A nanobody against an EfeO-type cupredoxin-like protein

The surface we are looking at is a patch of loops and neighboring strands on an EfeO-type cupredoxin-like domain-containing protein from Bacillales. Covering it is a nanobody of 124 residues. All the structures here are predictions, and every verdict on binding is calculated from them, with nothing measured.

Here is the target: MHFRRFKLLGYPFLSLVMITGLLVMHHSIQVHTYFPAATRTQTVTISSAGFLPNRITVREGDLVSLMIVNTDLKPHNLAIHELKIASSELKPSQSALLQFSARKKGSYAFVSDTPGYPETGFQGMLIIQ

And here is the starting nanobody: QVQLQESGGGLVQAGDSLRLSCAASGRTSSIDKMGWFRQAPGKEREFVAGIEWESGSTHYADFVKGRFTISRDNVKNTVYLQMNSLKPEDTAVYYCAALSVSLIGGLPSVKLYWGQGTQVTVSS

The two are predicted to dock like this:
């Protein structure tokens, strides 16, 4: 008569293992959702007056996507020399997409340098914070 | 959807003046700026002068050095290029350009329209 009690314990033990496995799997899924990749999108217009905006703030870890549109009748680009990134030369009406990771906090100047030197009035600041 | 019609080109002597005209028609309400470009044989098309449509602010290439003046007539949708003290180096086809800006889904849509060009020839 003592052996009948052991047979009933088998079902609760299997249910507990299934519940524990489900909790571990659920916890792993929640860990993956705590740190989603952030995409920071910004349109930058180049006019005869320079960059608009000329100040761009992003967070460290952002995936930055700059849509650069030239609305000036002169060719321009956008270069961030300290980060070793630049768009191609943009003729009037052309656009480019400049994508990068915001890896290191700081303030980074950006310019238009299409004539081979930084153009007066075509300056901006990227702030990674 | 923007048409540009240039006029006023011709053959002149060094030191002479010419006035180019460009009339815009069609969907002119989206024109942000207009300007003039030129292309000499064997060279790329280069910027000469531009005017902001709303403000009337003007811009010039460095080689102009005060010899050329861009102006506009808002009623006629026309831009002018007054070219003074012409040099043989100014010999080119001169093109009118209009840059139009509109918003599509909140994003800028930018289009550049060209005229057919007008020949300017400056002899020594």
């Amino acid at each position: 008569m003592h052996f009948r009690r052991f047979k009933l314990l088998g079902y609760p033990f299997l249910s507990l293992v299934m519940i524990t496995g489900l909790l571990v799997m659920h916890h792993s899924i929640q860990v993956h959702t705590y740190f989603p990749a952030a995409t920071r999108t910004q349109t930058v217009t180049i006019s005869s007056a320079g960059f608009l905006p000329n100040r761009i703030t992003v967070r460290e870890g952002d995936l930055v996507s700059l849509m650069i549109v030239n609305t000036d009748l002169k060719p321009h680009n956008l270069a961030i020399h300290e980060l070793k990134i630049a768009s191609s030369e943009l003729k009037p009406s052309q656009s480019a997409l400049l994508q990068f990771s915001a890896r290191k906090k700081g303030s980074y100047a950006f310019v238009s340098d299409t004539p081979g030197y930084p153009e007066t009035g075509f300056q901006g600041m990227l702030i990674i914070q | 959807q923007v048409q540009l019609q240039e006029s006023g080109g011709g053959l002149v002597q060094a030191g002479d003046s010419l006035r180019l005209s460009c009339a815009a028609s069609g969907r002119t309400s989206s024109i942000d700026k207009m300007g003039w470009f030129r292309q000499a044989p064997g060279k790329e098309r280069e910027f000469v002068a531009g005017i902001e449509w709303e403000s009337g602010s003007t811009h010039y290439a460095d080689f102009v050095k005060g010899r050329f003046t861009i102006s506009r007539d808002n009623v006629k949708n026309t831009v002018y290029l007054q070219m003074n003290s012409l040099k043989p180096e100014d010999t080119a086809v001169y093109y009118c350009a209009a840059l139009s800006v509109s918003l599509i889904g909140g994003l800028p849509s930018v289009k550049l329209y060209w005229g057919q060009g007008t020949q300017v020839t400056v002899s020594s």

Numbering runs sequentially along each chain and follows no antibody scheme. At the start, the binder's K33, in CDR1, hydrogen-bonds to the backbone of target T71 and rests against target L73. Framework residue F37 also meets L73, and F47 meets both L73 and K74. From CDR2, E52 and H59 hydrogen-bond to target S48. In CDR3, L99 lies against the target's T71 and L73, P108 against T43, V110 against V69 and S93, and L112 against P92. Every swap is made in the binder, on the best design so far.

Variant 1. Our model estimates that K33→Y greatly diminishes binding. The lysine reaches the backbone of target T71 while leaning on L73, but with tyrosine there is no reliable placement of the binder at all. A rigid aromatic ring may simply not fit where a slender, flexible chain does. We keep the starting design.

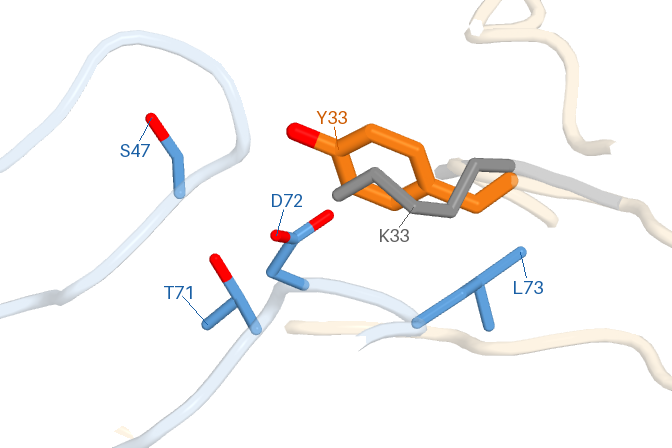
K33→Y laid onto the earlier design's pose near target T71, D72 and L73, with the old side chain in gray, the new one in orange and the target's residues in blue. Throughout, dashed lines are the polar contacts of just the one model drawn; the discussion ignores those that don't recur across predictions.

Variant 2. A note on E52→Q: predicted binding goes sharply down. This CDR2 glutamate hydrogen-bonds to target S48, and with glutamine the model cannot settle on how the proteins meet. Glutamine is about the same size and can also form hydrogen bonds, so that contact alone does not explain the loss. Perhaps the negative charge matters beside the binder's own K33. The starting design stays.

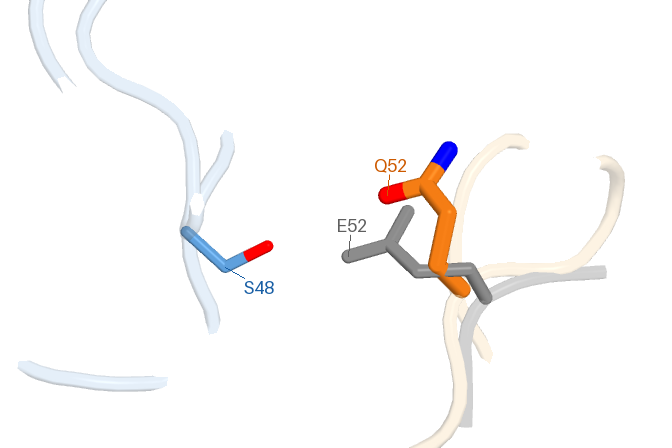
E52→Q beside target S48.

Variant 3. With S102→R, the binder is expected to bind more tightly. Neither the serine nor the arginine at this CDR3 position makes a lasting contact with the target, so the contacts leave the gain unexplained. An effect on the loop's shape or on overall charge is possible. We carry R102 forward in the best design so far.

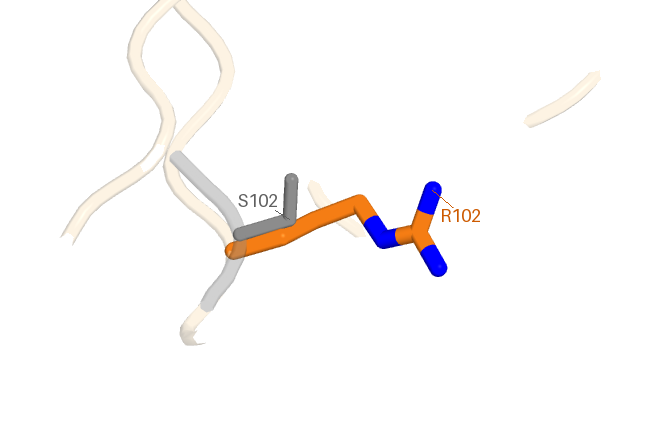
S102→R, with no target residue close enough to be drawn.

Variant 4. Per the model, binding after E52→Y moves far downward relative to the best design so far. The glutamate hydrogen-bonds to target S48, though it also sits near the like charge of target D72. Tyrosine removes that repulsion, yet no dependable complex emerges. In these surroundings, with K33 nearby, the ring may lack room or the acid may be missed. We keep E52 for now.

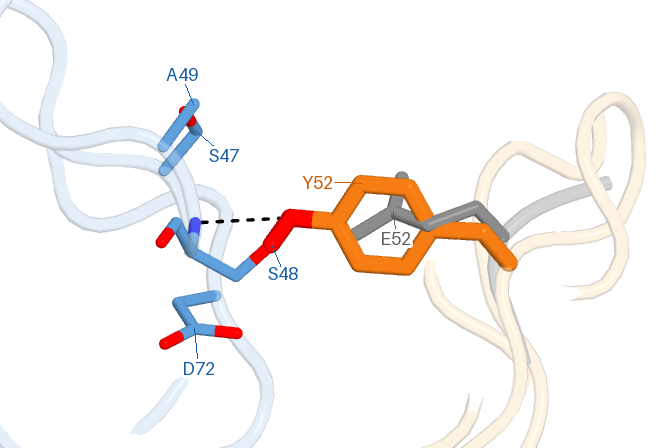
E52→Y among target S47, S48, A49 and D72.

Variant 5. Our model estimates that L107→E and L112→V, together in CDR3, diminish binding. L107 only grazes target T43, whereas the glutamate hydrogen-bonds to it, and V112 lies against target P92 just as the leucine does. Elsewhere, binder F37 gains contact with P92, binder D62 hydrogen-bonds to target Y117, and V110 shifts from target V69 to T71. The bond from K33 to the T71 backbone disappears, which may outweigh the new ones. We cannot assign the loss to either swap, and we keep neither.

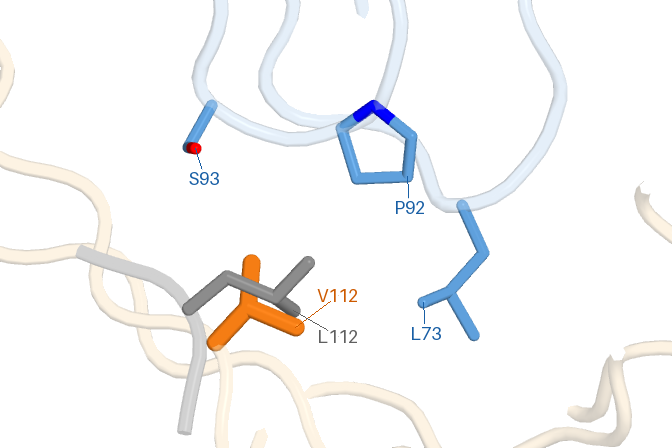
L112→V near target L73, P92 and S93.

Variant 6. Next is L112→P, and computed binding goes down steeply. Leucine offers a nonpolar surface to the ring of target P92, but with proline the model finds no convincing way to dock the binder. Proline has less reach, restricts the backbone and lacks an amide hydrogen, so it plausibly distorts this end of CDR3. L112 stays.

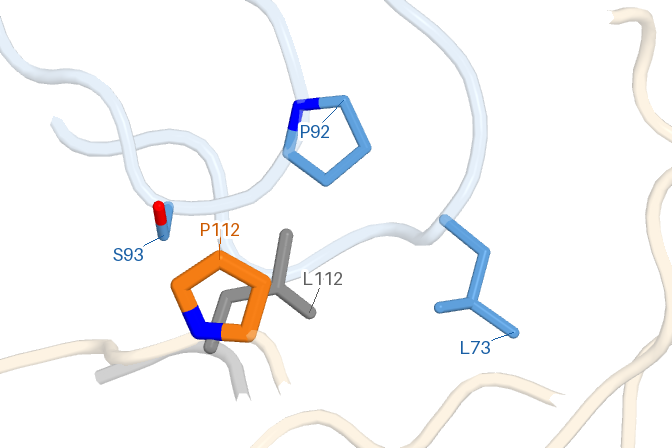
L112→P near target L73, P92 and S93.

Variant 7. With K33→R, the binder is expected to bind far less tightly. Arginine preserves the positive charge, yet the lysine's hold on target T71 and L73 gives way to an uncertain placement of the whole binder. Together with the tyrosine result, this suggests that the spot has little room for a broad, flat group. The best design so far is unchanged.

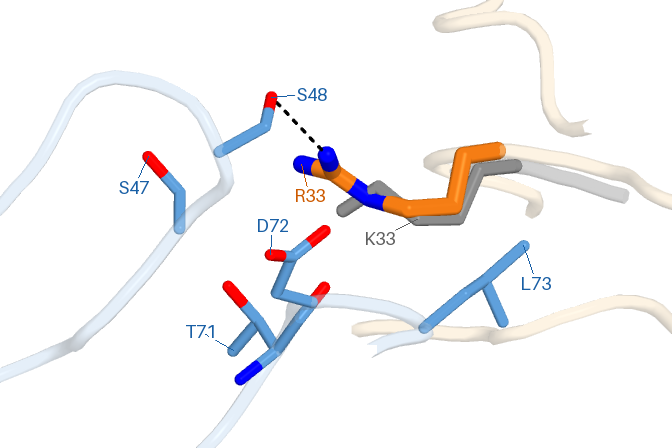
K33→R near target S48, T71, D72 and L73.

Variant 8. Per the model, L112→I moves binding neither clearly up nor down. Isoleucine takes over the contact with target P92, as we might expect from a similar nonpolar side chain. We again see binder F37 meet P92, D62 bond to Y117 and V110 move from V69 to T71. Since those shifts accompany both a neutral result here and a loss in variant 5, they are a poor guide by themselves. We stay with leucine.

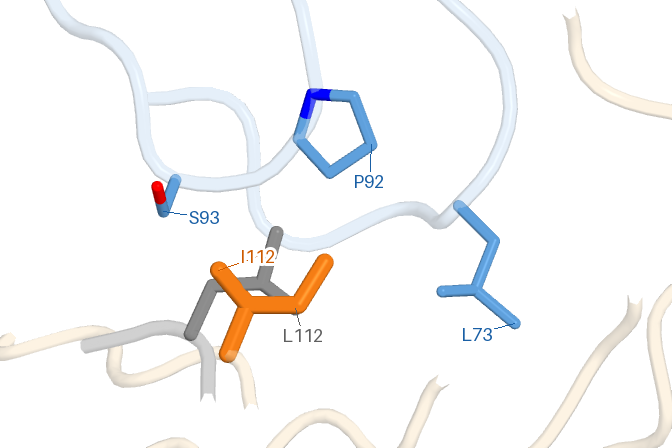
L112→I near target L73, P92 and S93.

Variant 9. Our model estimates that K33→E boosts binding. The glutamate still rests against target L73, but it hydrogen-bonds to the backbone of L73 where the lysine used that of T71. Binder F47 also gains target P75, and D62 both touches and hydrogen-bonds to Y117, while V110 lets go of V69. The gain comes despite the like charge of nearby target D72. A reasonable reading is that glutamate is slim enough to fit and can accept a bond from a backbone amide, which lysine cannot. E33 joins R102 in the best design so far.

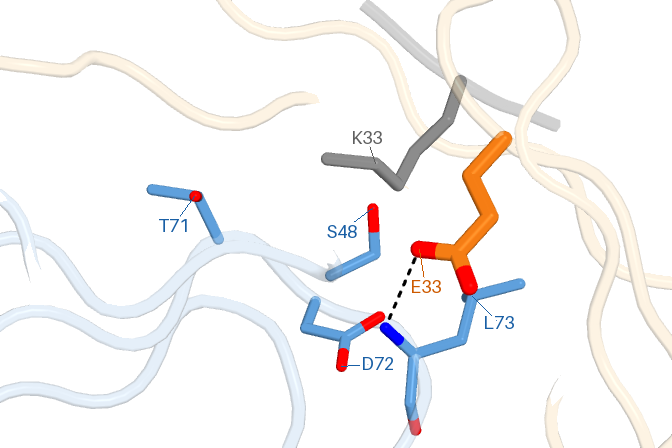
K33→E near target S48, T71, D72 and L73.

Variant 10. A note on E52→Y paired with L103→I: predicted binding goes up. By now E52 only brushes target S48, whereas the tyrosine lies against S48 and D72 and hydrogen-bonds to D72. Position 103, in CDR3, has no persistent target contact with either side chain. Binder H59 moves from S48 to target K74, A97 meets L73, and L107 settles against T43. Why does tyrosine fare differently than in variant 4? With E33 present, it may relieve a crowd of negative charges around D72 while donating a bond to that aspartate. Still, two swaps arrive together, so neither gets sole credit. We carry both forward.

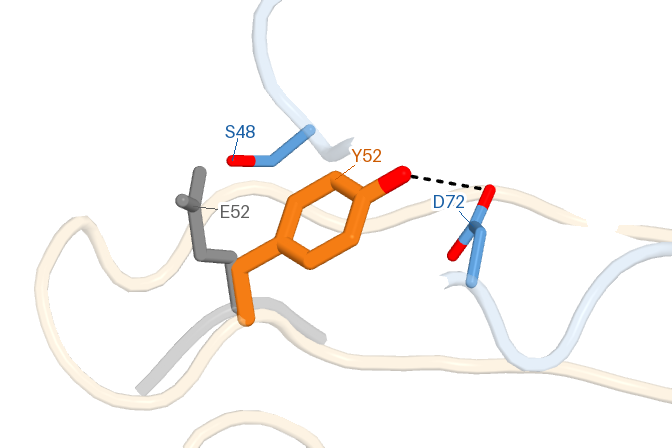
E52→Y beside target S48 and D72.

Variant 11. With E33→K, the binder is expected to bind much less tightly. We give up the glutamate's bond to the backbone of target L73, and the model no longer places the binder with any assurance. Lysine is tolerated in the starting design, but it now accompanies Y52, as in variant 4, and I103 does not rescue that combination. Positions 33 and 52 therefore appear to depend on each other. E33 stays.

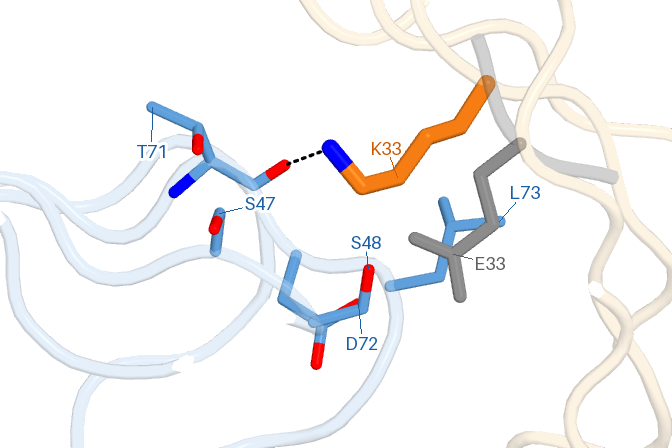
E33→K near target S48, T71, D72 and L73.

Variant 12. Per the model, binding after H59→E and V110→S falls far below that of the best design so far. In CDR2, the glutamate keeps the histidine's contact with target K74 but brings another negative charge close to D72. In CDR3, the serine hydrogen-bonds to target S93 but gives up the valine's snug fit against T71 and S93. The contacts of binder A97 with L73 and of L107 with T43 also vanish. Repulsion and lost nonpolar contact could each contribute, and we cannot separate them. Neither swap is kept.

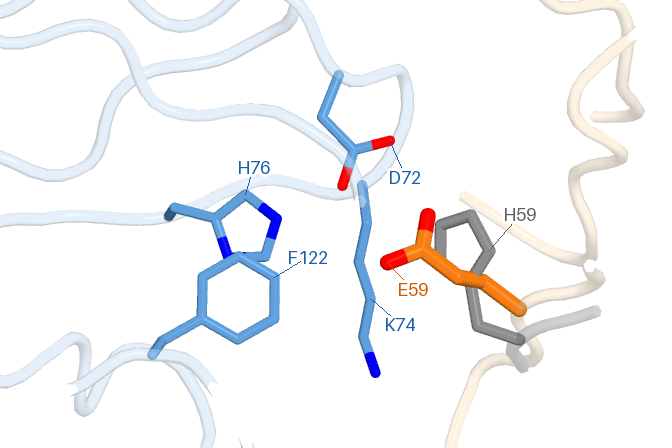
H59→E near target D72, K74, H76 and F122.

Variant 13. Our model estimates that A97→R diminishes binding severely. The alanine, at the base of CDR3, sits against target L73. Arginine instead hydrogen-bonds to the backbone of T71, and the binder adopts a different pose. A long, charged side chain probably cannot share the space that L73 occupies, and the new bond seems to be little compensation. We keep A97.

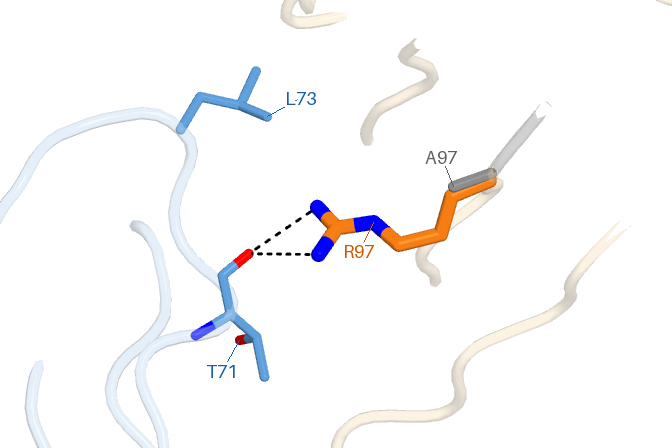
A97→R near target T71 and L73, with the old binder laid onto the new pose.

Variant 14. Now comes L112→W, and computed binding goes down heavily. The leucine lies against target P92, while the tryptophan version yields no trustworthy complex. Tryptophan is hydrophobic too, but much larger. Given that isoleucine is tolerated and proline is not, this position seems to suit a medium-sized aliphatic side chain on an ordinary backbone. L112 again stays.

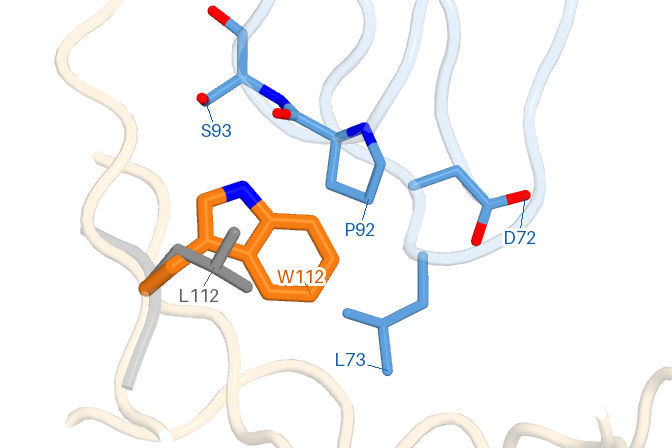
L112→W laid onto the earlier design's pose near target D72, L73, P92 and S93.

Variant 15. With G35→N and L99→V, the binder is expected to bind far less tightly. G35, in CDR1, makes only glancing contact with target L73, while L99, in CDR3, spans T71, D72 and L73. After the swaps, the model cannot locate the binder reliably. Asparagine may crowd L73, and the shorter valine may fail to cover the loop, but either or both could be responsible. We keep neither.

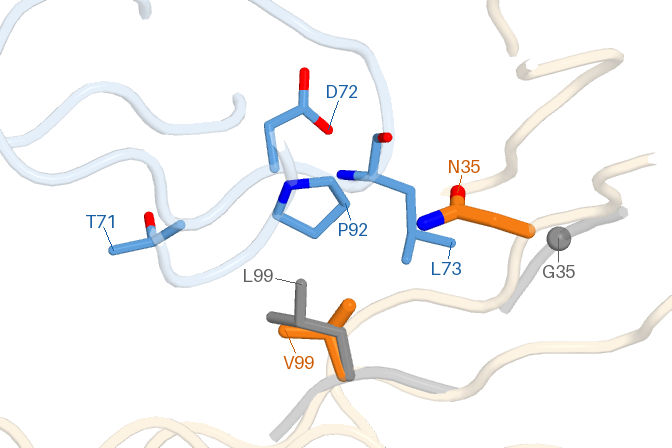
L99→V and G35→N laid onto the earlier design's pose near target T71, D72, L73 and P92.

The best design overall is variant 10, which carries K33→E, E52→Y, S102→R and L103→I. It is predicted to bind far better than the starting nanobody, and its modelled interface is a confident one.

Here is its sequence: QVQLQESGGGLVQAGDSLRLSCAASGRTSSIDEMGWFRQAPGKEREFVAGIYWESGSTHYADFVKGRFTISRDNVKNTVYLQMNSLKPEDTAVYYCAALSVRIIGGLPSVKLYWGQGTQVTVSS

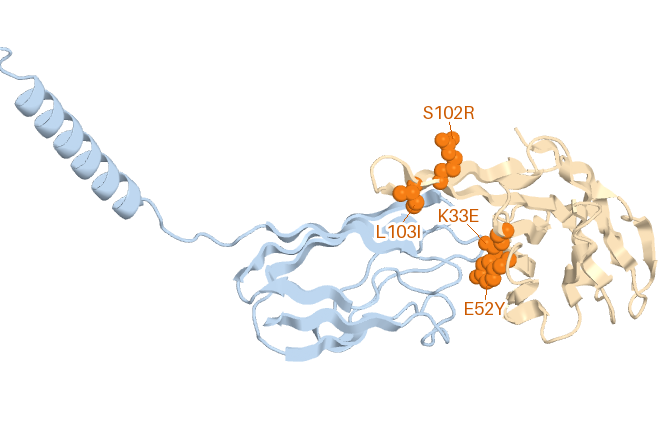
The whole final complex, with the target in pale blue, the binder in pale orange and the side chains that differ from the start as orange spheres.

So what does this target want from a binder? The predictions favor a close fit around its loop from T71 to P75, above all at L73. The binder surrounds that leucine with F37, F47, A97, L99 and the stem of E33, in a largely nonpolar cradle. At binder position 33 they favor glutamate, bonded to the L73 backbone, together with tyrosine at 52, bonded to target D72. Treat those two as a pair.

Around that center, the favored design has a medium aliphatic residue, leucine or isoleucine, at 112 against target P92, with V110 against T71 and S93 and H59 against K74. At the rim, binder E44 forms a salt bridge with target K91, the backbone of Y60 bonds to K74, and D62 bonds to Y117, although no swap tests these positions. R102 is favored without any steady contact, and the role of I103 is unresolved.

The predictions argue against tyrosine or arginine at 33, lysine at 33 alongside Y52, glutamine at 52 alongside K33, arginine at 97, and proline or tryptophan at 112. They also disfavor E107 with V112, E59 with S110, and N35 with V99, each tested only as a pair. Above all, they favor preserving the fit around target L73 over adding a hydrogen bond at its expense.